# Side chains at the interface of a nanobody and a tail assembly chaperone

The target is a tail assembly chaperone protein, possibly a single domain of it.

Target sequence: MRTGKITVNGLDYITCLSTRVLVALEERGGDADKELARIMKSAKLSDLFWLLAQMIDAGNRYAKLEGLENPGTLSLDELMDTMGPDDYEGMTTAMTETVRAGTTPTVEAKPGKGSRKNAETSREDG

Starting nanobody, numbered sequentially rather than by an antibody scheme: QVQLVESGGGLVQAGGSLRLSCAASGRFFDLRPMAWFRQAPGKEREFVAAVSGDGNTEYADSVKGRFTISRDNAKNTVFLQMNSLKPEDTAVYYCAAVIDLPVLTSESDYEYWGQGTQVTVSS

Co-folded model of the target and the binder:
Amino acid sequence: MRTGKITVNGLDYITCLSTRVLVALEERGGDADKELARIMKSAKLSDLFWLLAQMIDAGNRYAKLEGLENPGTLSLDELMDTMGPDDYEGMTTAMTETVRAGTTPTVEAKPGKGSRKNAETSREDG
Amino acid sequence: QVQLVESGGGLVQAGGSLRLSCAASGRFFDLRPMAWFRQAPGKEREFVAAVSGDGNTEYADSVKGRFTISRDNAKNTVFLQMNSLKPEDTAVYYCAAVIDLPVLTSESDYEYWGQGTQVTVSS
Repeated sequence: MRTGKITVNGLDYITCLSTRVLVALEERGGDADKELARIMKSAKLSDLFWLLAQMIDAGNRYAKLEGLENPGTLSLDELMDTMGPDDYEGMTTAMTETVRAGTTPTVEAKPGKGSRKNAETSREDG
Repeated sequence: QVQLVESGGGLVQAGGSLRLSCAASGRFFDLRPMAWFRQAPGKEREFVAAVSGDGNTEYADSVKGRFTISRDNAKNTVFLQMNSLKPEDTAVYYCAAVIDLPVLTSESDYEYWGQGTQVTVSS
């Protein structure tokens, strides 16, 4: 599973769109995909910060499973108290990249080495 | 994982019309800017038209007023209506997609690509 990142107070937090986040979205709005789209396209800060808190918590859980260094997690309240209007564009960019990472397959093609012979399609850059 | 399948290409006389379709598989279609690019023989792939997940559009200057991009989020499909076709519109047309919020016009912005559909405009 690919991960994203968000920098808060000079620290880089791992984010991800794991099944846990999708289940939380499903429980919130009935349909995970539609609720995700609604939140991401909305200017509603409470929705955005709720989703960001879910992504950061999932990222920390992923980091523990993979043995990666990570500062931990941030609560909804901590995010709302520490981030201001100057941070919002960077926040939505980081959240968009987190969704993109979670929906992009991991490619195992290694250059210059026994590449798969799948119809000579080594140029399919993901 | 996203797969994109174009259809609706073919041979048409100058001045005629065609409607291209691109069916997208996979999740999160509502968060995917979609675009059409084209590549004529001996030329680089160029931007034609794009639409964001919430419906904002952009067009290349060469097609403004003749081409219309639209999307049907319920059917996970994007369309390109091409009117007043010219021989210089002859190309392979490719559908492209990525997760993002704004409308995007650069080839490098897009992550997933269809295999293309041929459009040939005879003079």

All structures here are predicted, and every binding outcome is computed from them rather than measured.

## 1. p.Leu31Phe/p.Gly53Phe/p.Ile99Tyr/p.Tyr112Asp

The predicted binding outcome for this mutant, compared with the starting design, is a loss. Originally, binder Leu31 in CDR1 rests against target Leu36, Ala37 and Met40, while binder Ile99 in CDR3 lies against target Val99 and Arg100. Aromatic rings may crowd these sites, but the mutant has no reliable pose to show it. The start remains the working design.

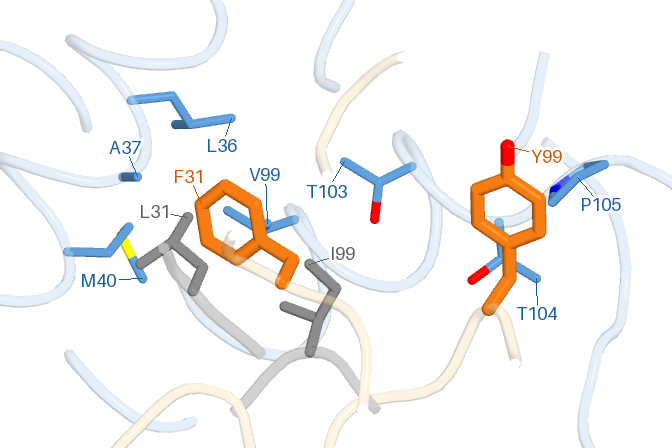
p.Leu31Phe and p.Ile99Tyr near target Leu36, Met40 and Val99, with old side chains gray, new ones orange and target residues blue. Only one of the repeated predictions is pictured each time, with dashes for its possible hydrogen bonds; the text counts only contacts that most of the models share.

## 2. p.Arg32Lys/p.Gly53Asp/p.Asp54Tyr/p.Tyr112Ser

Predicted binding, given these substitutions, drops sharply. In the working design, CDR2 meets target Lys41 through Asp54 and, faintly, Gly53. Binder Arg32 and Tyr112 only graze the target. Replacing a flexible glycine and adding a neighboring ring could distort CDR2, though the mutant's placement is too uncertain to tell.

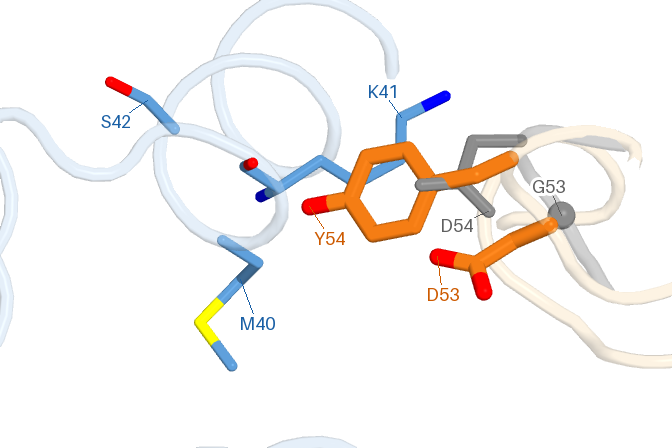
p.Asp54Tyr and p.Gly53Asp, overlaid on the earlier pose, near target Met40, Lys41 and Ser42.

## 3. p.Asp30Gly/p.Arg32Gly/p.Ile99Met/p.Leu101Ile

What happens to modelled binding here is that it goes far down, and no dependable pose emerges. The new glycines may loosen CDR1. In CDR3, both Ile99 and Leu101, which leans on target Met40, change shape while staying hydrophobic. The loss cannot be assigned to either loop.

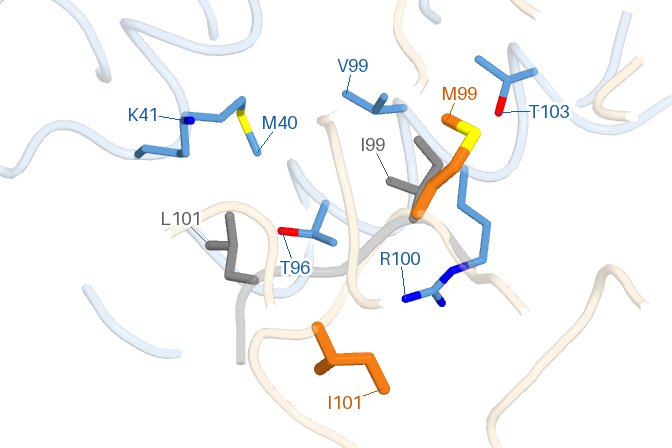
p.Ile99Met and p.Leu101Ile, overlaid on the earlier pose, near target Met40, Val99 and Arg100.

## 4. p.Arg27Ser/p.Ile99Tyr/p.Leu101Gln/p.Glu111Asp

Expected binding after these substitutions is much worse than that of the working design. Serine cannot reproduce binder Arg27's salt bridge to target Asp33, and glutamine brings a polar group to Leu101's hydrophobic site. Binder Glu111, which hydrogen-bonds to target Thr104, is also shortened. Without a trustworthy pose, these and the ring at binder position 99 all remain suspects.

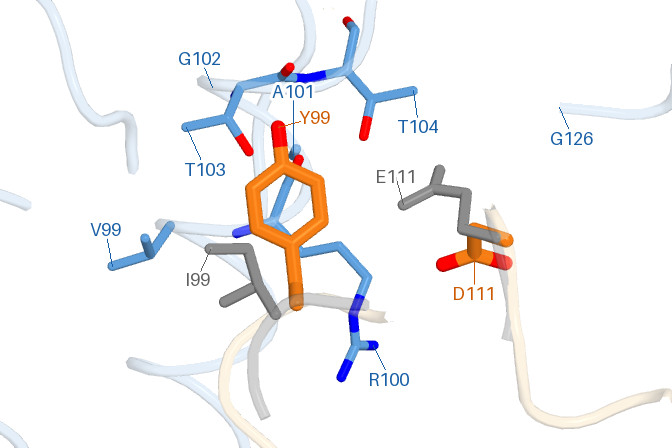
p.Ile99Tyr and p.Glu111Asp, overlaid on the earlier pose, near target Val99, Arg100 and Thr104.

## 5. p.Asp30Glu/p.Pro33Val/p.Val98Ile/p.Pro102Asp

This mutant probably improves binding, according to the prediction. Binder Val98 only brushes target Arg100, whereas the larger isoleucine settles against it, plausibly using arginine's nonpolar stem. Binder Glu30 stays in faint contact with target Lys34, Ala37 and Lys41. The replaced prolines have no stable target partners, nor do their successors. No substitution can be credited alone, and all four enter the working design.

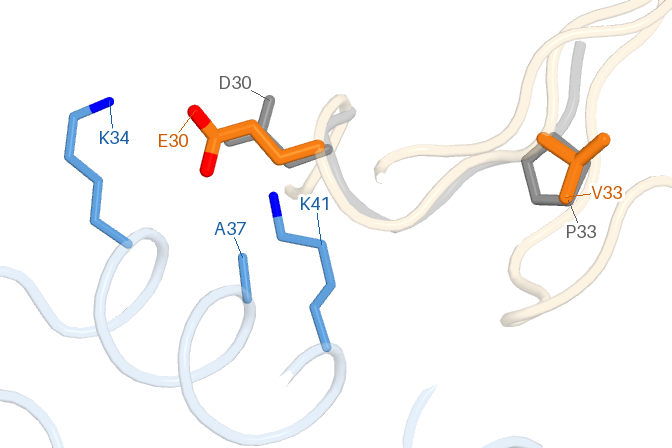
p.Asp30Glu and p.Pro33Val, with target Lys34, Ala37 and Lys41.

## 6. p.Leu101Ala

The computed binding outcome for p.Leu101Ala, against the working design, is a large loss. Leucine reaches from CDR3 to target Met40, but alanine holds no lasting contact, and the binder moves. This single substitution suggests that the methionine needs a hydrophobic partner with enough reach.

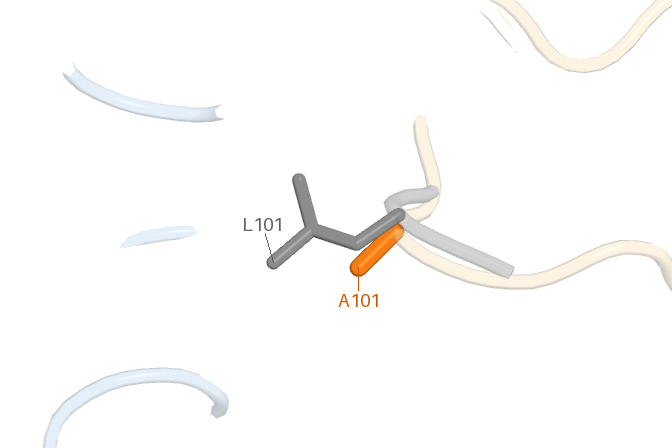
p.Leu101Ala, with the old binder overlaid on the new pose and no target residue near enough to draw.

## 7. p.Arg27Glu/p.Phe28Tyr/p.Asp54Thr/p.Ile99Pro

Predicted binding with this set drops steeply, leaving no credible pose. Binder Arg27's charge is reversed, which could repel target Asp33. A hydroxyl is added to binder Phe28, which sits against target Asp33, Leu36 and Thr103. Proline lacks an amide hydrogen and restricts the chain, so it may disrupt binder Ile99's backbone hydrogen bond to target Arg100.

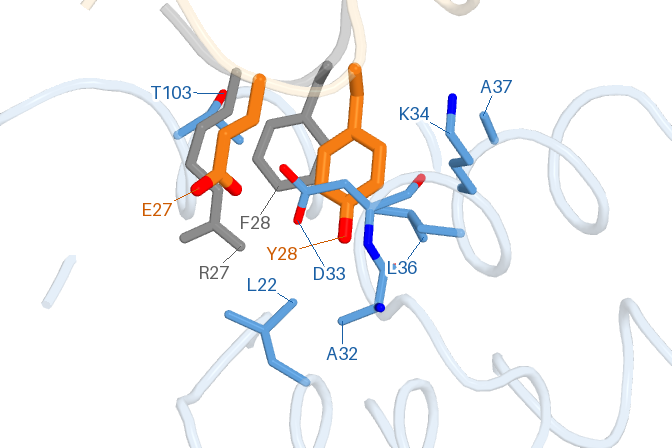
p.Phe28Tyr and p.Arg27Glu, overlaid on the earlier pose, near target Asp33, Leu36 and Thr103.

## 8. p.Glu30Asp/p.Gly55Asp/p.Asp102Pro/p.Leu104Val

With these substitutions, modelled binding goes down. Binder positions 30 and 102 revert to their starting residues, and the pose changes. The shorter Asp30 loses a faint touch on target Lys34, while the other sites have no persistent target contact before or after. The contacts do little to explain the loss.

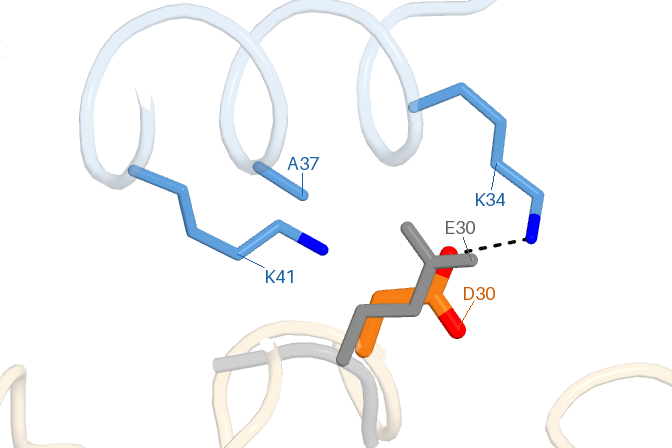
p.Glu30Asp beside target Lys34, Ala37 and Lys41.

## 9. p.Asp100Glu

Expected binding after p.Asp100Glu is on par with that of the working design. Either acid at this CDR3 position forms a salt bridge with target Arg100, whose flexible side chain presumably accommodates the extra methylene. The working design keeps aspartate.

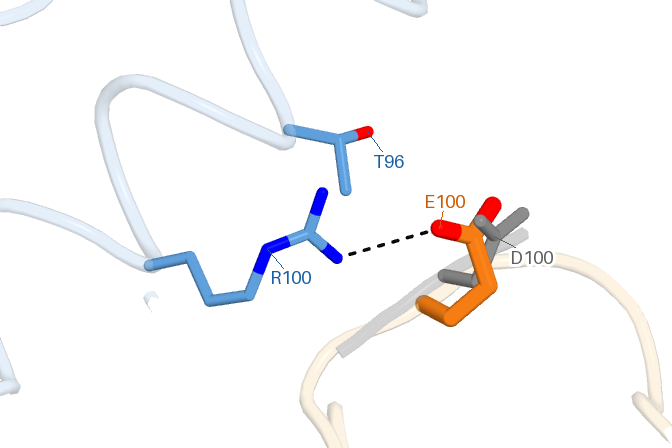
p.Asp100Glu beside target Thr96 and Arg100.

## 10. p.Phe28Val/p.Leu31Glu/p.Asp100Asn/p.Leu101Phe

This mutant probably impairs binding severely, and the prediction cannot place it with confidence. Binder Phe28 shrinks, Leu101 grows, and Asp100 loses the charge that pairs with target Arg100. Glutamate at binder position 31 would face the nonpolar target Leu36, Ala37 and Met40, where burying a charge should be costly.

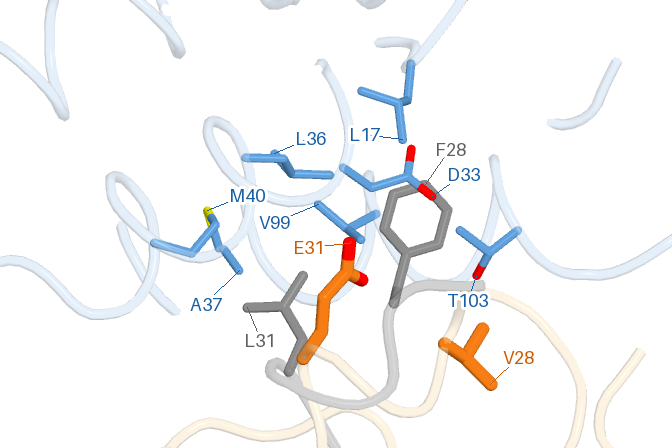
p.Leu31Glu and p.Phe28Val, overlaid on the earlier pose, near target Leu36, Ala37 and Met40.

## 11. p.Ile99Thr

The predicted binding outcome for p.Ile99Thr is a heavy loss. Binder Ile99 nestles against target Val99, Arg100 and Thr103. Threonine keeps the backbone hydrogen bond and packing with Arg100 but lets go of the other two. The binder shifts, and its Tyr112 gains contact with target Pro105 without making up the difference. Isoleucine's larger nonpolar surface appears to matter.

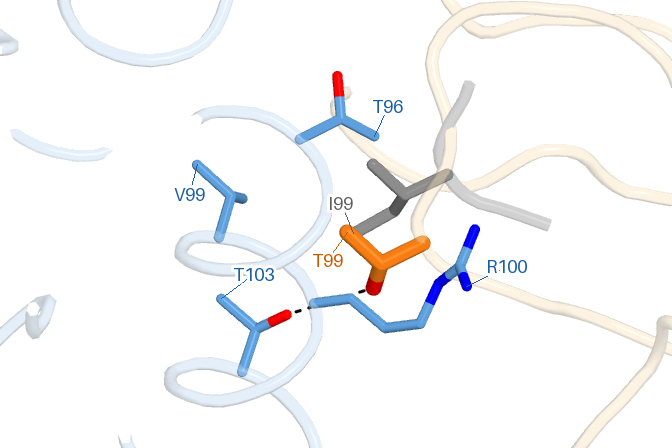
p.Ile99Thr near target Val99, Arg100 and Thr103.

## 12. p.Phe28Ala/p.Leu31Tyr/p.Asp54Tyr/p.Ile99Gln

Computed binding, given these substitutions, falls a long way, with no well-defined pose. Binder Phe28 loses its ring, Leu31 and Asp54 become bulky tyrosines, and Ile99 turns polar. The last change echoes the threonine mutant, although disturbing all three loops prevents a separate verdict on any.

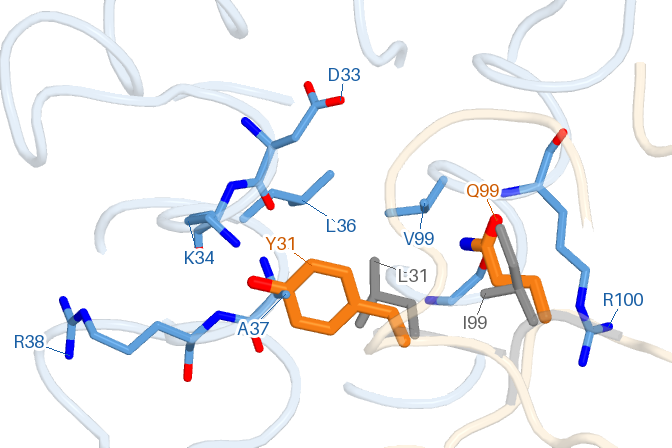
p.Ile99Gln and p.Leu31Tyr, overlaid on the earlier pose, near target Leu36, Ala37, Val99 and Arg100.

## 13. p.Leu31Ile

What happens to predicted binding with p.Leu31Ile is that it goes down sharply. The model no longer settles on a pose, even though the two side chains are isomers. Isoleucine branches nearer the backbone, which may spoil the fit against target Leu36, Ala37 and Met40 or alter CDR1's shape. Hydrophobicity alone seems insufficient here.

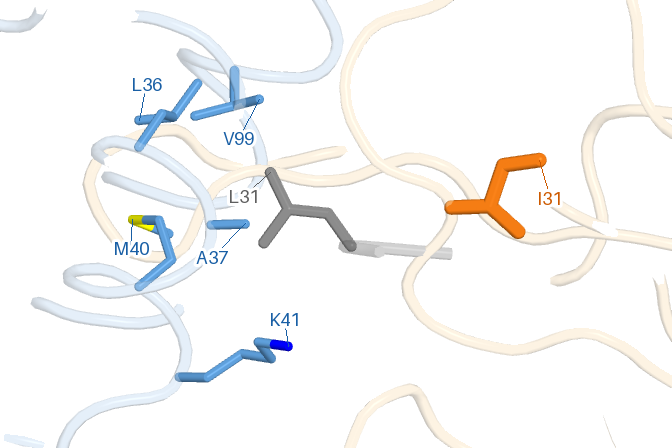
p.Leu31Ile, overlaid on the earlier pose, near target Leu36, Ala37 and Met40.

## 14. p.Ile98Trp/p.Asp100Glu/p.Glu111Lys/p.Tyr112Leu

Modelled binding after these CDR3 substitutions is better than that of the working design. Binder Trp98 takes over the contact with target Arg100, and its broad ring could offer a cation–π interaction. Binder Glu100, which made no real difference alone, keeps the salt bridge. Binder positions 111 and 112 give up their light contact with target Thr104. In the shifted pose, binder Asp54 forms a salt bridge with target Lys41. The cause of the gain is not isolated, and all four substitutions are carried forward.

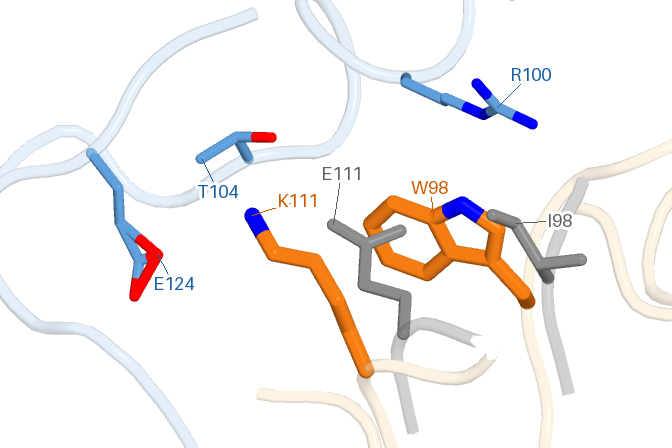
p.Ile98Trp and p.Glu111Lys, with target Arg100, Thr104 and Glu124.

## 15. p.Phe28Ser

The prediction is that p.Phe28Ser greatly impairs binding. The CDR1 phenylalanine presses against target Asp33, Leu36 and Thr103, which serine merely skims. The binder moves, and its Ile99 also loses target Thr103. The ring therefore seems both to fill its own site and to help position CDR3.

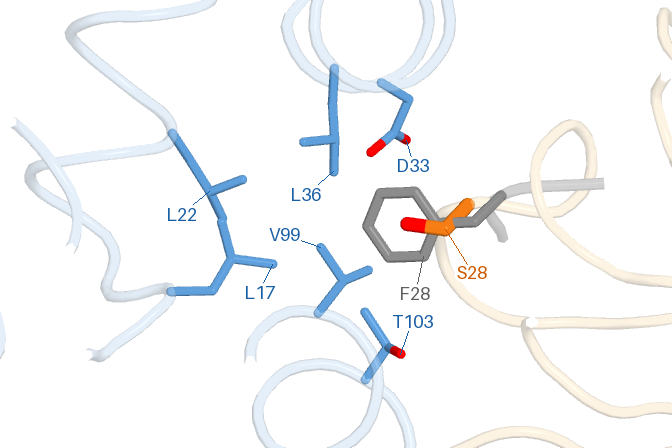
p.Phe28Ser near target Asp33, Leu36 and Thr103.

## 16. p.Asp54Ser

The computed binding outcome for p.Asp54Ser, relative to the working design, is a gain. Binder Asp54's salt bridge to target Lys41 gives way to a glancing contact, and the pose adjusts. In the resulting model, that lysine forms a salt bridge with binder Glu30 and a backbone hydrogen bond with binder Gly53. A small, neutral residue may make this arrangement easier, so a lost salt bridge need not be a net cost. Serine is retained.

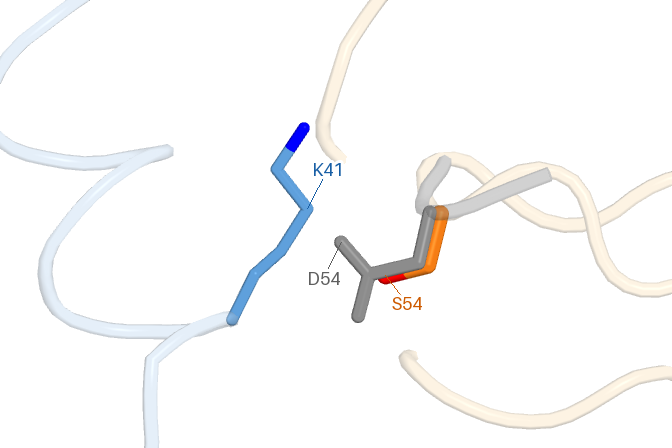
p.Asp54Ser beside target Lys41.

## The resulting design

The best design is mutant 16, which also carries the changes from mutants 5 and 14. Its interface is confidently modelled, and its predicted binding is far better than that of the start.

Final sequence: QVQLVESGGGLVQAGGSLRLSCAASGRFFELRVMAWFRQAPGKEREFVAAVSGSGNTEYADSVKGRFTISRDNAKNTVFLQMNSLKPEDTAVYYCAAWIELDVLTSESDYKLWGQGTQVTVSS

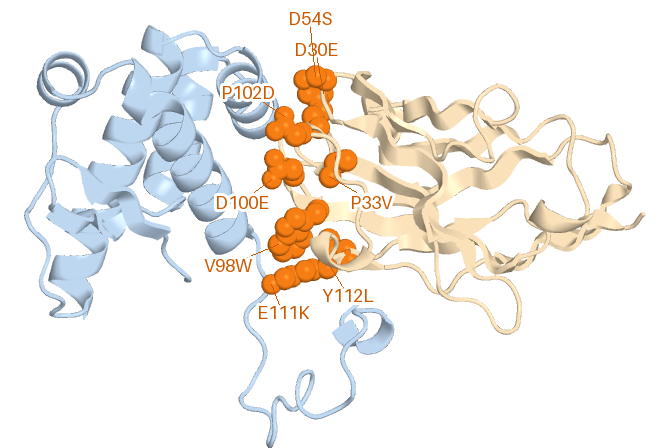
The final complex, with the target pale blue, the binder pale orange and side chains that differ from the start as orange spheres.

## What this target wants

The predictions favor a closely fitted hydrophobic core on the target's helices. Binder Phe28 supplies a ring against target Leu36 and Thr103, and binder Leu31 covers target Leu36, Ala37 and Met40. Binder Ile99 spans target Val99, Arg100 and Thr103, while binder Leu101 reaches target Met40. Single substitutions argue against smaller or polar replacements at binder positions 28 and 99, alanine at 101, and even isoleucine at 31.

Around this core, the favored design pairs binder Arg27 with target Asp33, and binder Glu30 with target Lys41. Target Arg100 accepts either acid at binder position 100, alongside a large hydrophobic residue at 98. These preferences are less certain, since no single substitution tests the need for those charges or that bulk. At binder position 54, the predictions favor serine over aspartate in the final setting. Above all, they favor leaving the core intact, because every mutant that alters it is predicted to bind worse.